# A nanobody against a ubiquitin-like domain-containing protein

The target is a ubiquitin-like domain-containing protein from Heterotrichida.

Target sequence: MASRLISLDTQFIRVKTSRNETFFVTCRPRDTIRYIKSALKLMSGIPTEEMKLYLVNRLLEDDSTLYDQQVGDGCIVYLVSKKVTGEWENISLILASKDEASTFLKSTDSPGKTLV

Starting nanobody, numbered sequentially rather than by an antibody scheme: DVQLVESGGGSVQAGGSLRLSCAASGKTSNILAMGWFRQAPGKEREGVAAGNKVYGTTYYADSVKGRFTVSLDNAENTVYLQMNSLKPEDTALYYCAARALVETPSGELTKKRYWGQGTQVTVSS

A model of the two together, with the target as the first chain:
């Protein structure tokens, strides 16, 4: 009976789009963002040069690993693609939270030195 | 890079109504929320009402619920505040504000708050 190996470093990330789609990408910590983009191309048909991947507010670099960029198991990563017009999608449509109005209103920012 | 210009302030007797407008210009496609804050003399600035530009939901301070209505016109990049049943305690300098995403040179995104110059609302008894 052959022994079975369980890979403890196998993970997946959740890649969300502007259309509220979620792609689940199986990966390992040593995989690069370039690898993730290649997987997404197969799933979505979007060319890799027309993709940007963000962890929250940080643009992920193609040639660095998931581990080095602190992209862990189950992380949500946002896919921003290039529109047919040649412009990139507006990331605000992806990153706005449902409670943005309430958090904005409750923020207690000092006005500081504003122009008079 | 968002500029905000308020209009519509003025004086009114208690029980009256006013409508404030605020037009946004510049990089308005990056705006996440727009709303209104106010500051009465000797008091801290407080939030009044805001709208979520993406989801369309609104949020109000308890003191204005049922009397004030905030609305967003995305085509005109304009936020409105309809103020009804005004009370003397509503007297304040009203500021339009927006929260927008901005991109640093390294490509990182951060949220930044922008303010208008303010418009005075005075409610006499």
């Amino acid at each position: 009976m052959a022994s079975r190996l369980i890979s403890l470093d196998t993970q997946f990330i959740r890649v969300k789009t502007s259309r509220n789609e979620t792609f689940f990408v199986t990966c390992r910590p040593r995989d690069t963002i370039r690898y993730i983009k290649s997987a997404l191309k197969l799933m979505s048909g979007i060319p890799t040069e027309e993709m940007k991947l963000y962890l929250v507010n940080r643009l992920l670099e193609d040639d660095s690993t998931l581990y080095d960029q602190q992209v862990g198991d189950g992380c949500i990563v946002y896919l921003v693609s290039k529109k047919v017009t040649g412009e990139w999608e507006n990331i605000s449509l992806i990153l706005a939270s449902k409670d943005e109005a309430s958090t904005f209103l409750k923020s207690t920012d000092s006005p500081g030195k504003t122009l008079v | 890079d968002v500029q905000l210009v308020e209009s519509g302030g003025g004086s009114v007797q208690a029980g009256g109504s006013l409508r404030l407008s605020c037009a946004a210009s510049g990089k308005t496609s990056n705006i996440l929320a727009m709303g209104w804050f106010r500051q009465a003399p000797g008091k801290e600035r407080e939030g009044v009402a805001a709208g979520n530009k993406v989801y369309g939901t609104t949020y109000y301070a308890d003191s204005v619920k049922g009397r004030f209505t905030v609305s967003l016109d995305n085509a005109e990049n304009t936020v409105y505040l309809q103020m009804n049943s005004l009370k003397p305690e509503d007297t304040a300098l009203y500021y339009c504000a927006a929260r927008a995403l901005v991109e640093t040179p390294s490509g990182e995104l951060t949220k930044k708050r922008y303010w208008g110059q303010g418009t005075q609302v005075t409610v006499s008894s």

Every structure and binding outcome here is predicted by a computer model, not measured.

## Along CDR3

The binder's Lys112, in CDR3, makes no lasting contact with the target. What does K112H do?

Result: The candidate is about as likely to bind, by the model, so the starting design remains the baseline. Histidine finds no steady partner either, which probably explains the indifference.

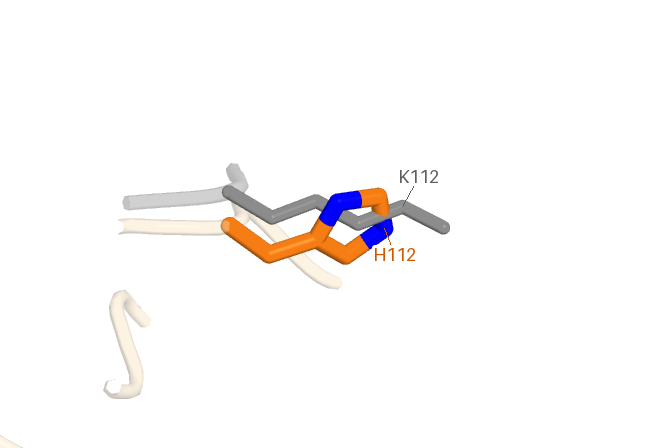
K112H, with the old side chain gray and the new one orange; target residues, blue in close-ups, are too distant to appear here. Each close-up shows one of several predicted models, with close polar atoms joined by dashes; the text counts only contacts that most of the models share.

The binder's Glu108 only grazes target Asn57 and Arg58. What happens when E108D shortens it by one carbon?

Result: The mutation is predicted to improve binding and joins the baseline. Asp108 rests against target Arg58 and hydrogen-bonds to the backbone of target Leu59. The charge is unchanged, so the advantage likely comes from a shorter reach that suits this loop.

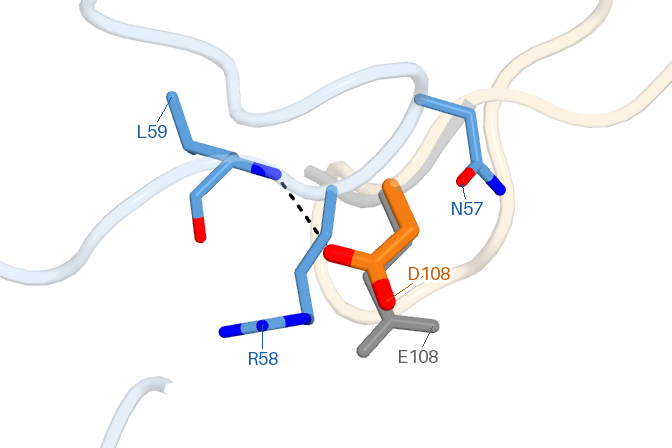
E108D beside target Asn57, Arg58 and Leu59.

## Around target Glu100 and Phe104

In CDR1, Ala33 lies against target Phe104. How does A33F fare, offering one aromatic ring to another?

Result: It is strongly disfavored by the calculation and is dropped. The model cannot place this binder reliably, leaving no contacts to interpret. Plausibly, a space that fits a methyl group cannot hold a ring.

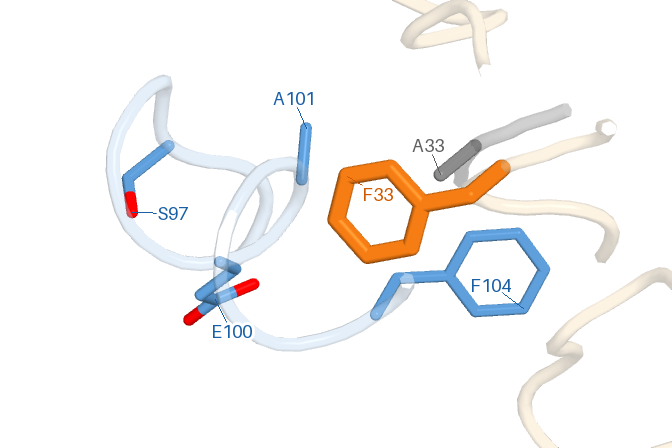
A33F with target Ser97, Glu100, Ala101 and Phe104.

The binder's Lys111 forms a salt bridge with target Glu100. Does K111R, which keeps the charge, make a difference?

Result: The candidate is more likely to bind, by the model, and becomes the baseline. Arg111 keeps the salt bridge and adds a hydrogen bond to the backbone of target Leu95, probably because its broad guanidinium group can serve two partners. Nearby, the binder's Arg99 gains contacts with target Glu100 and Thr103.

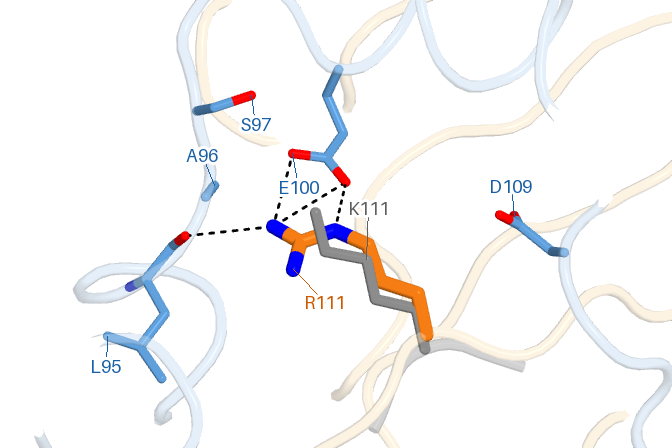
K111R with target Leu95, Ala96, Ser97, Glu100 and Asp109.

The binder's Ile31 brushes target Ser92, its Ala97 meets target Phe104, and its Asp108 engages target Arg58 and Leu59. What comes of combining I31V, A97P and D108E?

Result: The combination is predicted to impair binding and is set aside. Val31 has no steady contact, and Pro97 still meets target Phe104, though the binder's Phe37 loses that ring. Glu108 shifts to target Asn57. Undoing the earlier gain at 108 likely contributes, but this candidate cannot separate the three effects.

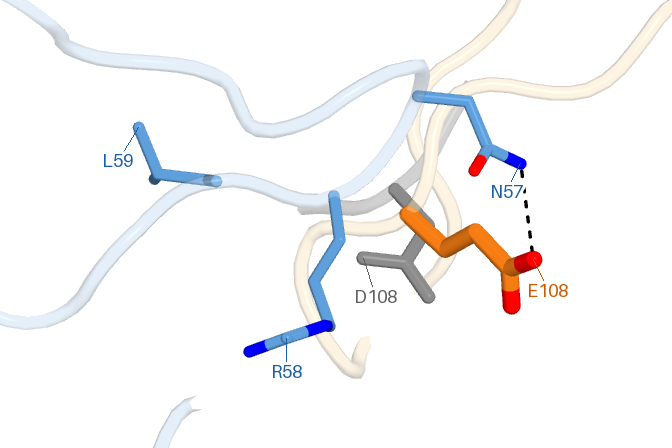
D108E, from the triple mutant, beside target Asn57, Arg58 and Leu59.

The binder's Arg99 makes salt bridges with target Glu100 and Asp109, hydrogen-bonds to target Thr103 and Ser107, and leans on target Phe104. What follows from R99L?

Result: Predicted binding is about unchanged, and the baseline keeps arginine. Leu99 retains only the contact with target Phe104, while the binder's Glu103 gains a salt bridge with target Lys52. That gain may compensate, or the lost polar bonds may barely repay the cost of shedding water.

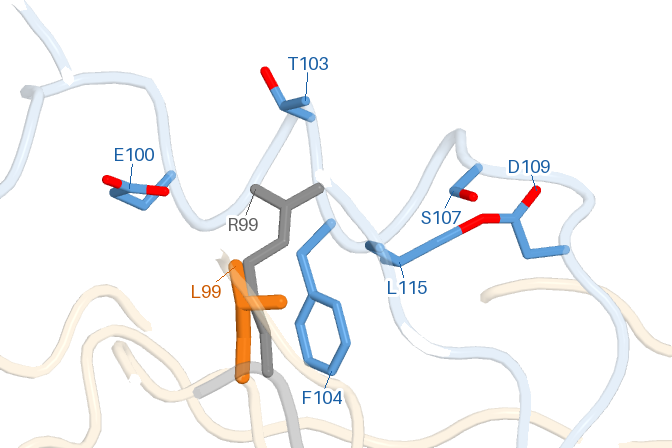
R99L amid target Glu100, Thr103, Phe104, Ser107 and Asp109.

## CDR3 at the target's Asn57 loop

The binder's Gly107 just reaches target Tyr54 and Leu59. What if G107M gives it a long hydrophobic side chain?

Result: The candidate is less likely to bind, by the model, so glycine stays. Met107 does settle against target Leu59, so its contacts do not explain the decline. Perhaps the loop needs a backbone shape that glycine adopts more easily.

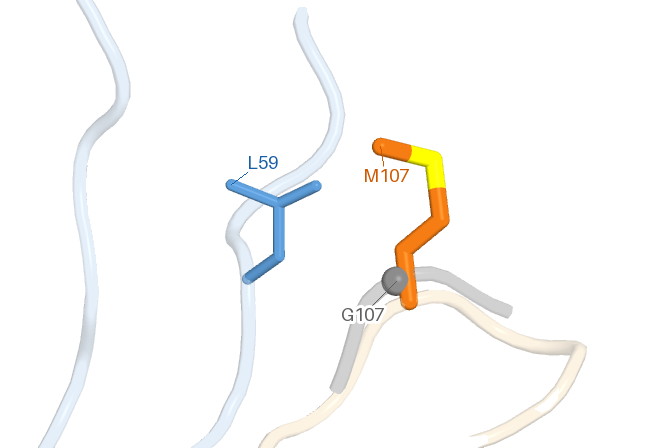
G107M next to target Leu59.

In CDR2, Tyr55 lies along target Ala96, Ser97 and Lys98. In CDR3, Gly107 skims target Tyr54 and Leu59, while Leu109 contacts target Tyr54, Asn57 and Ile91 and hydrogen-bonds to that asparagine through its backbone. How do Y55N, G107M and L109Y fare together?

Result: They are disfavored by the calculation, and none is kept. Asn55 trades the ring's packing for a hydrogen bond to the backbone of target Lys98, and Met107 makes only glancing contacts. Tyr109 preserves the backbone bonds and meets target Tyr54, Ile91 and Leu95. Since G107M is unfavorable alone, neither of the other mutations can be judged.

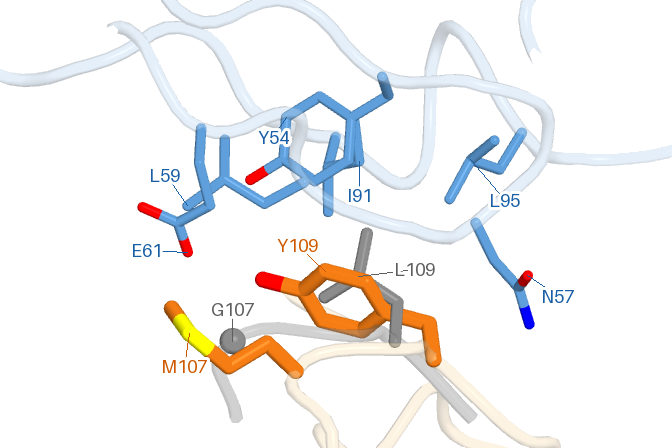
L109Y and G107M with target Tyr54, Asn57, Leu59, Ile91 and Leu95.

The baseline's Leu109 thus uses both its side chain and its backbone at target Asn57. What does L109P do?

Result: It is predicted to impair binding, and leucine stays. Pro109 touches target Tyr54, Asn57, Arg58 and Leu95, but the backbone hydrogen bonds disappear, as does the contact with target Ile91. Proline has no amide hydrogen to donate and restricts the chain's shape, which likely breaks the pairing.

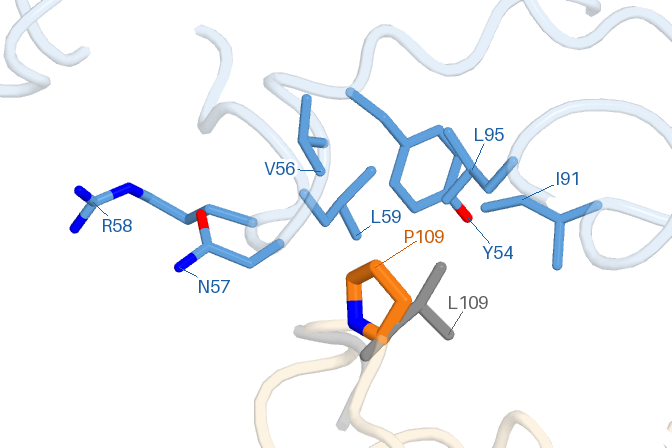
L109P with target Tyr54, Asn57, Arg58, Ile91 and Leu95.

The binder's Asp108 still sits against target Arg58 and bonds to the backbone of target Leu59. What does D108E do alone?

Result: The candidate is less likely to bind, by the model, and aspartate remains. Glu108 loses both contacts and merely brushes target Asn57. The comparison now agrees in both directions, supporting the idea that length matters here.

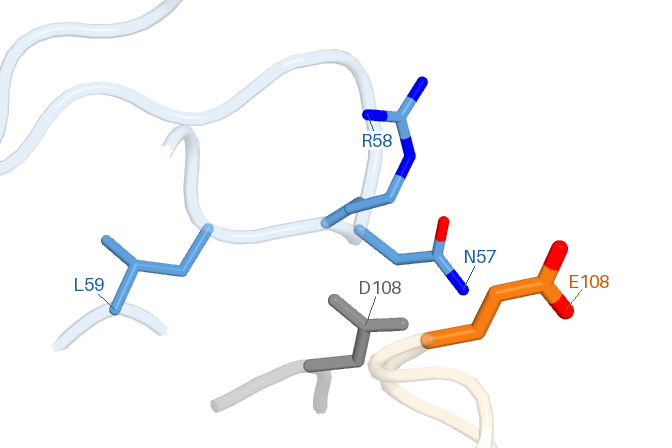
D108E alone, beside target Asn57, Arg58 and Leu59.

## The base of CDR3 and the neighboring loops

The binder's Tyr114 rests on Gly112 and Lys113 in the target's tail. How does the model respond to Y114P?

Result: The calculation has no clear preference, so the baseline stands. Pro114 holds no steady contact, and the binder's Asp1 also lets go of target Lys113. These tail contacts appear to contribute little.

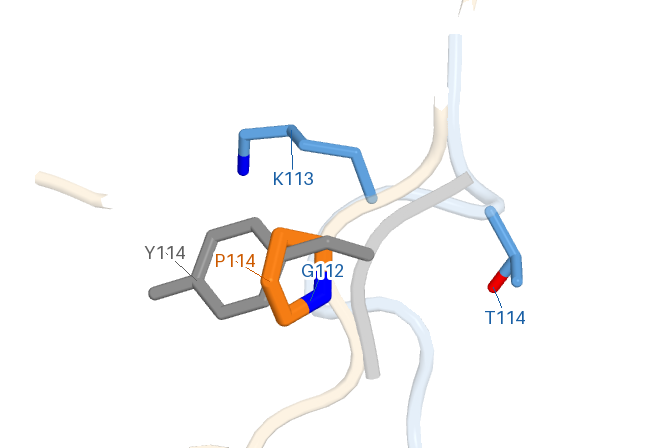
Y114P near target Gly112, Lys113 and Thr114.

The binder's Leu32 contacts target Ser92, Ala96 and Glu100. Its Asn52 hydrogen-bonds to the target backbone at Ser97 and Lys98, and its Leu101 meets target Ile91 and Leu95. What is the effect of L32W, N52R and L101F together?

Result: The candidate is far less likely to bind, by the model, and is discarded. No trustworthy arrangement of the complex emerges. Enlarging three contacting side chains may overcrowd the interface, though no single mutation can be blamed.

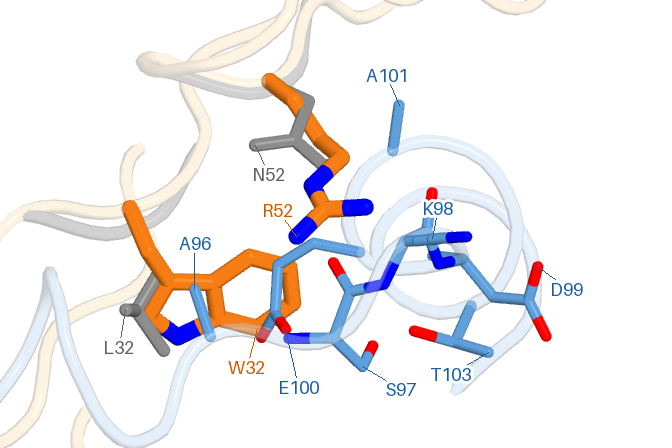
N52R and L32W laid onto the baseline's pose, with target Ala96 through Ala101 and Thr103.

The binder's Lys53 and Thr110 have no steady target partners, and its Ala98 hardly reaches target Phe104. What do K53A, A98L and T110V do as a set?

Result: The set is favored by the calculation, and all three enter the baseline. Ala53 and Val110 still lack steady partners, and Leu98 only grazes target Phe104, so their contacts do not explain the gain. The binder's Asn30 acquires a hydrogen bond to the backbone of target Ile91, hinting at an indirect adjustment of the loops that cannot be assigned to one mutation.

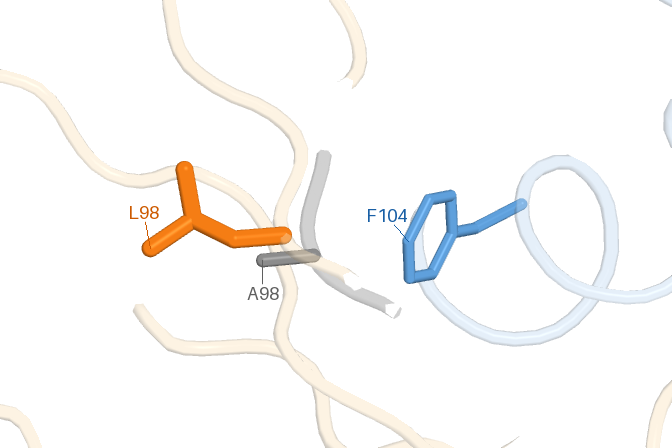
A98L near target Phe104.

Leu32 in CDR1 still lies against target Ser92, Ala96 and Glu100. What happens when L32S makes it small and polar?

Result: The mutation is predicted to improve binding and is carried forward. Ser32 touches and hydrogen-bonds to target Glu100, and a hydroxyl probably suits that carboxylate better than a hydrocarbon does. Other shifts may also count: the binder's first two residues gain contacts with the target's tail, while its Arg113 loses a salt bridge with target Asp109.

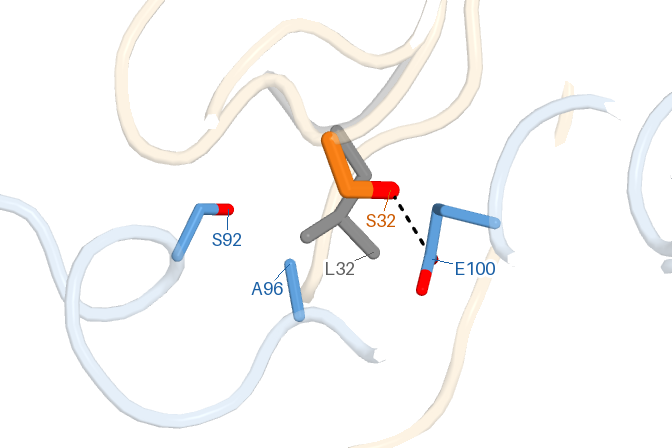
L32S with target Ser92, Ala96 and Glu100.

Glu103 in CDR3 forms a salt bridge with target Lys52. What does E103R bring?

Result: It is predicted to impair binding greatly, so glutamate stays. Arg103 hydrogen-bonds to target Tyr54 but puts a positive charge near target Lys52, and the binder's first two residues lose their tail contacts. Turning attraction into repulsion is the likely cause.

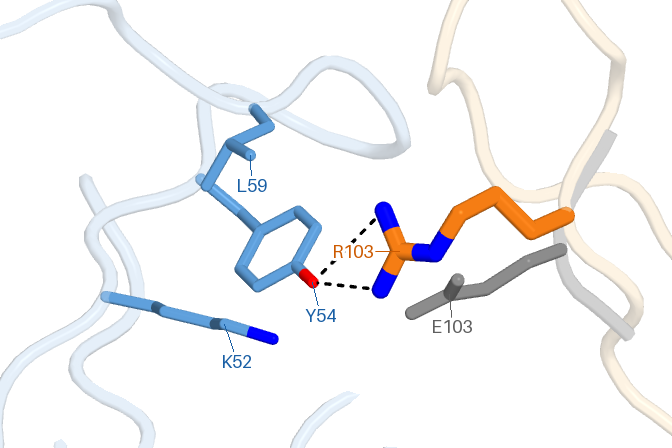
E103R with target Lys52, Tyr54 and Leu59.

## The whole interface

The best design carries L32S, K53A, A98L, E108D, T110V and K111R. By the model, it is far more likely to bind than the starting nanobody, although confidence in its predicted interface is moderate.

Final sequence: DVQLVESGGGSVQAGGSLRLSCAASGKTSNISAMGWFRQAPGKEREGVAAGNAVYGTTYYADSVKGRFTVSLDNAENTVYLQMNSLKPEDTALYYCALRALVETPSGDLVRKRYWGQGTQVTVSS

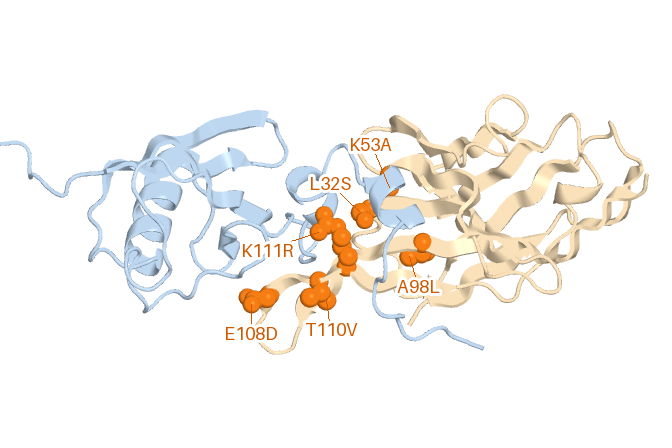
The final complex, with the target pale blue, the binder pale orange and the side chains that differ from the start as orange spheres.

What does this target want from a binder? The predictions favor a close hydrophobic fit along its helical stretch. The binder's Ala33, Phe37 and Ala97 surround target Phe104, its Ala50 and Tyr59 cover target Ala101 and Leu105, and its Leu101 and Leu109 meet target Ile91. Binder position 99 accepts arginine or leucine, both reaching target Phe104.

Around that core, the predictions favor well-placed polar groups on the binder: Ser32 and Arg111 for target Glu100, the short Asp108 for the backbone of target Leu59, and Glu103 opposite target Lys52. They also favor glycine at binder position 107 and a backbone at 109 that can pair with target Asn57.

They disfavor, in the binder, a bulky ring at 33, a positive charge at 103, methionine at 107, the longer acid at 108, proline at 109, and enlarging 32, 52 and 101 together.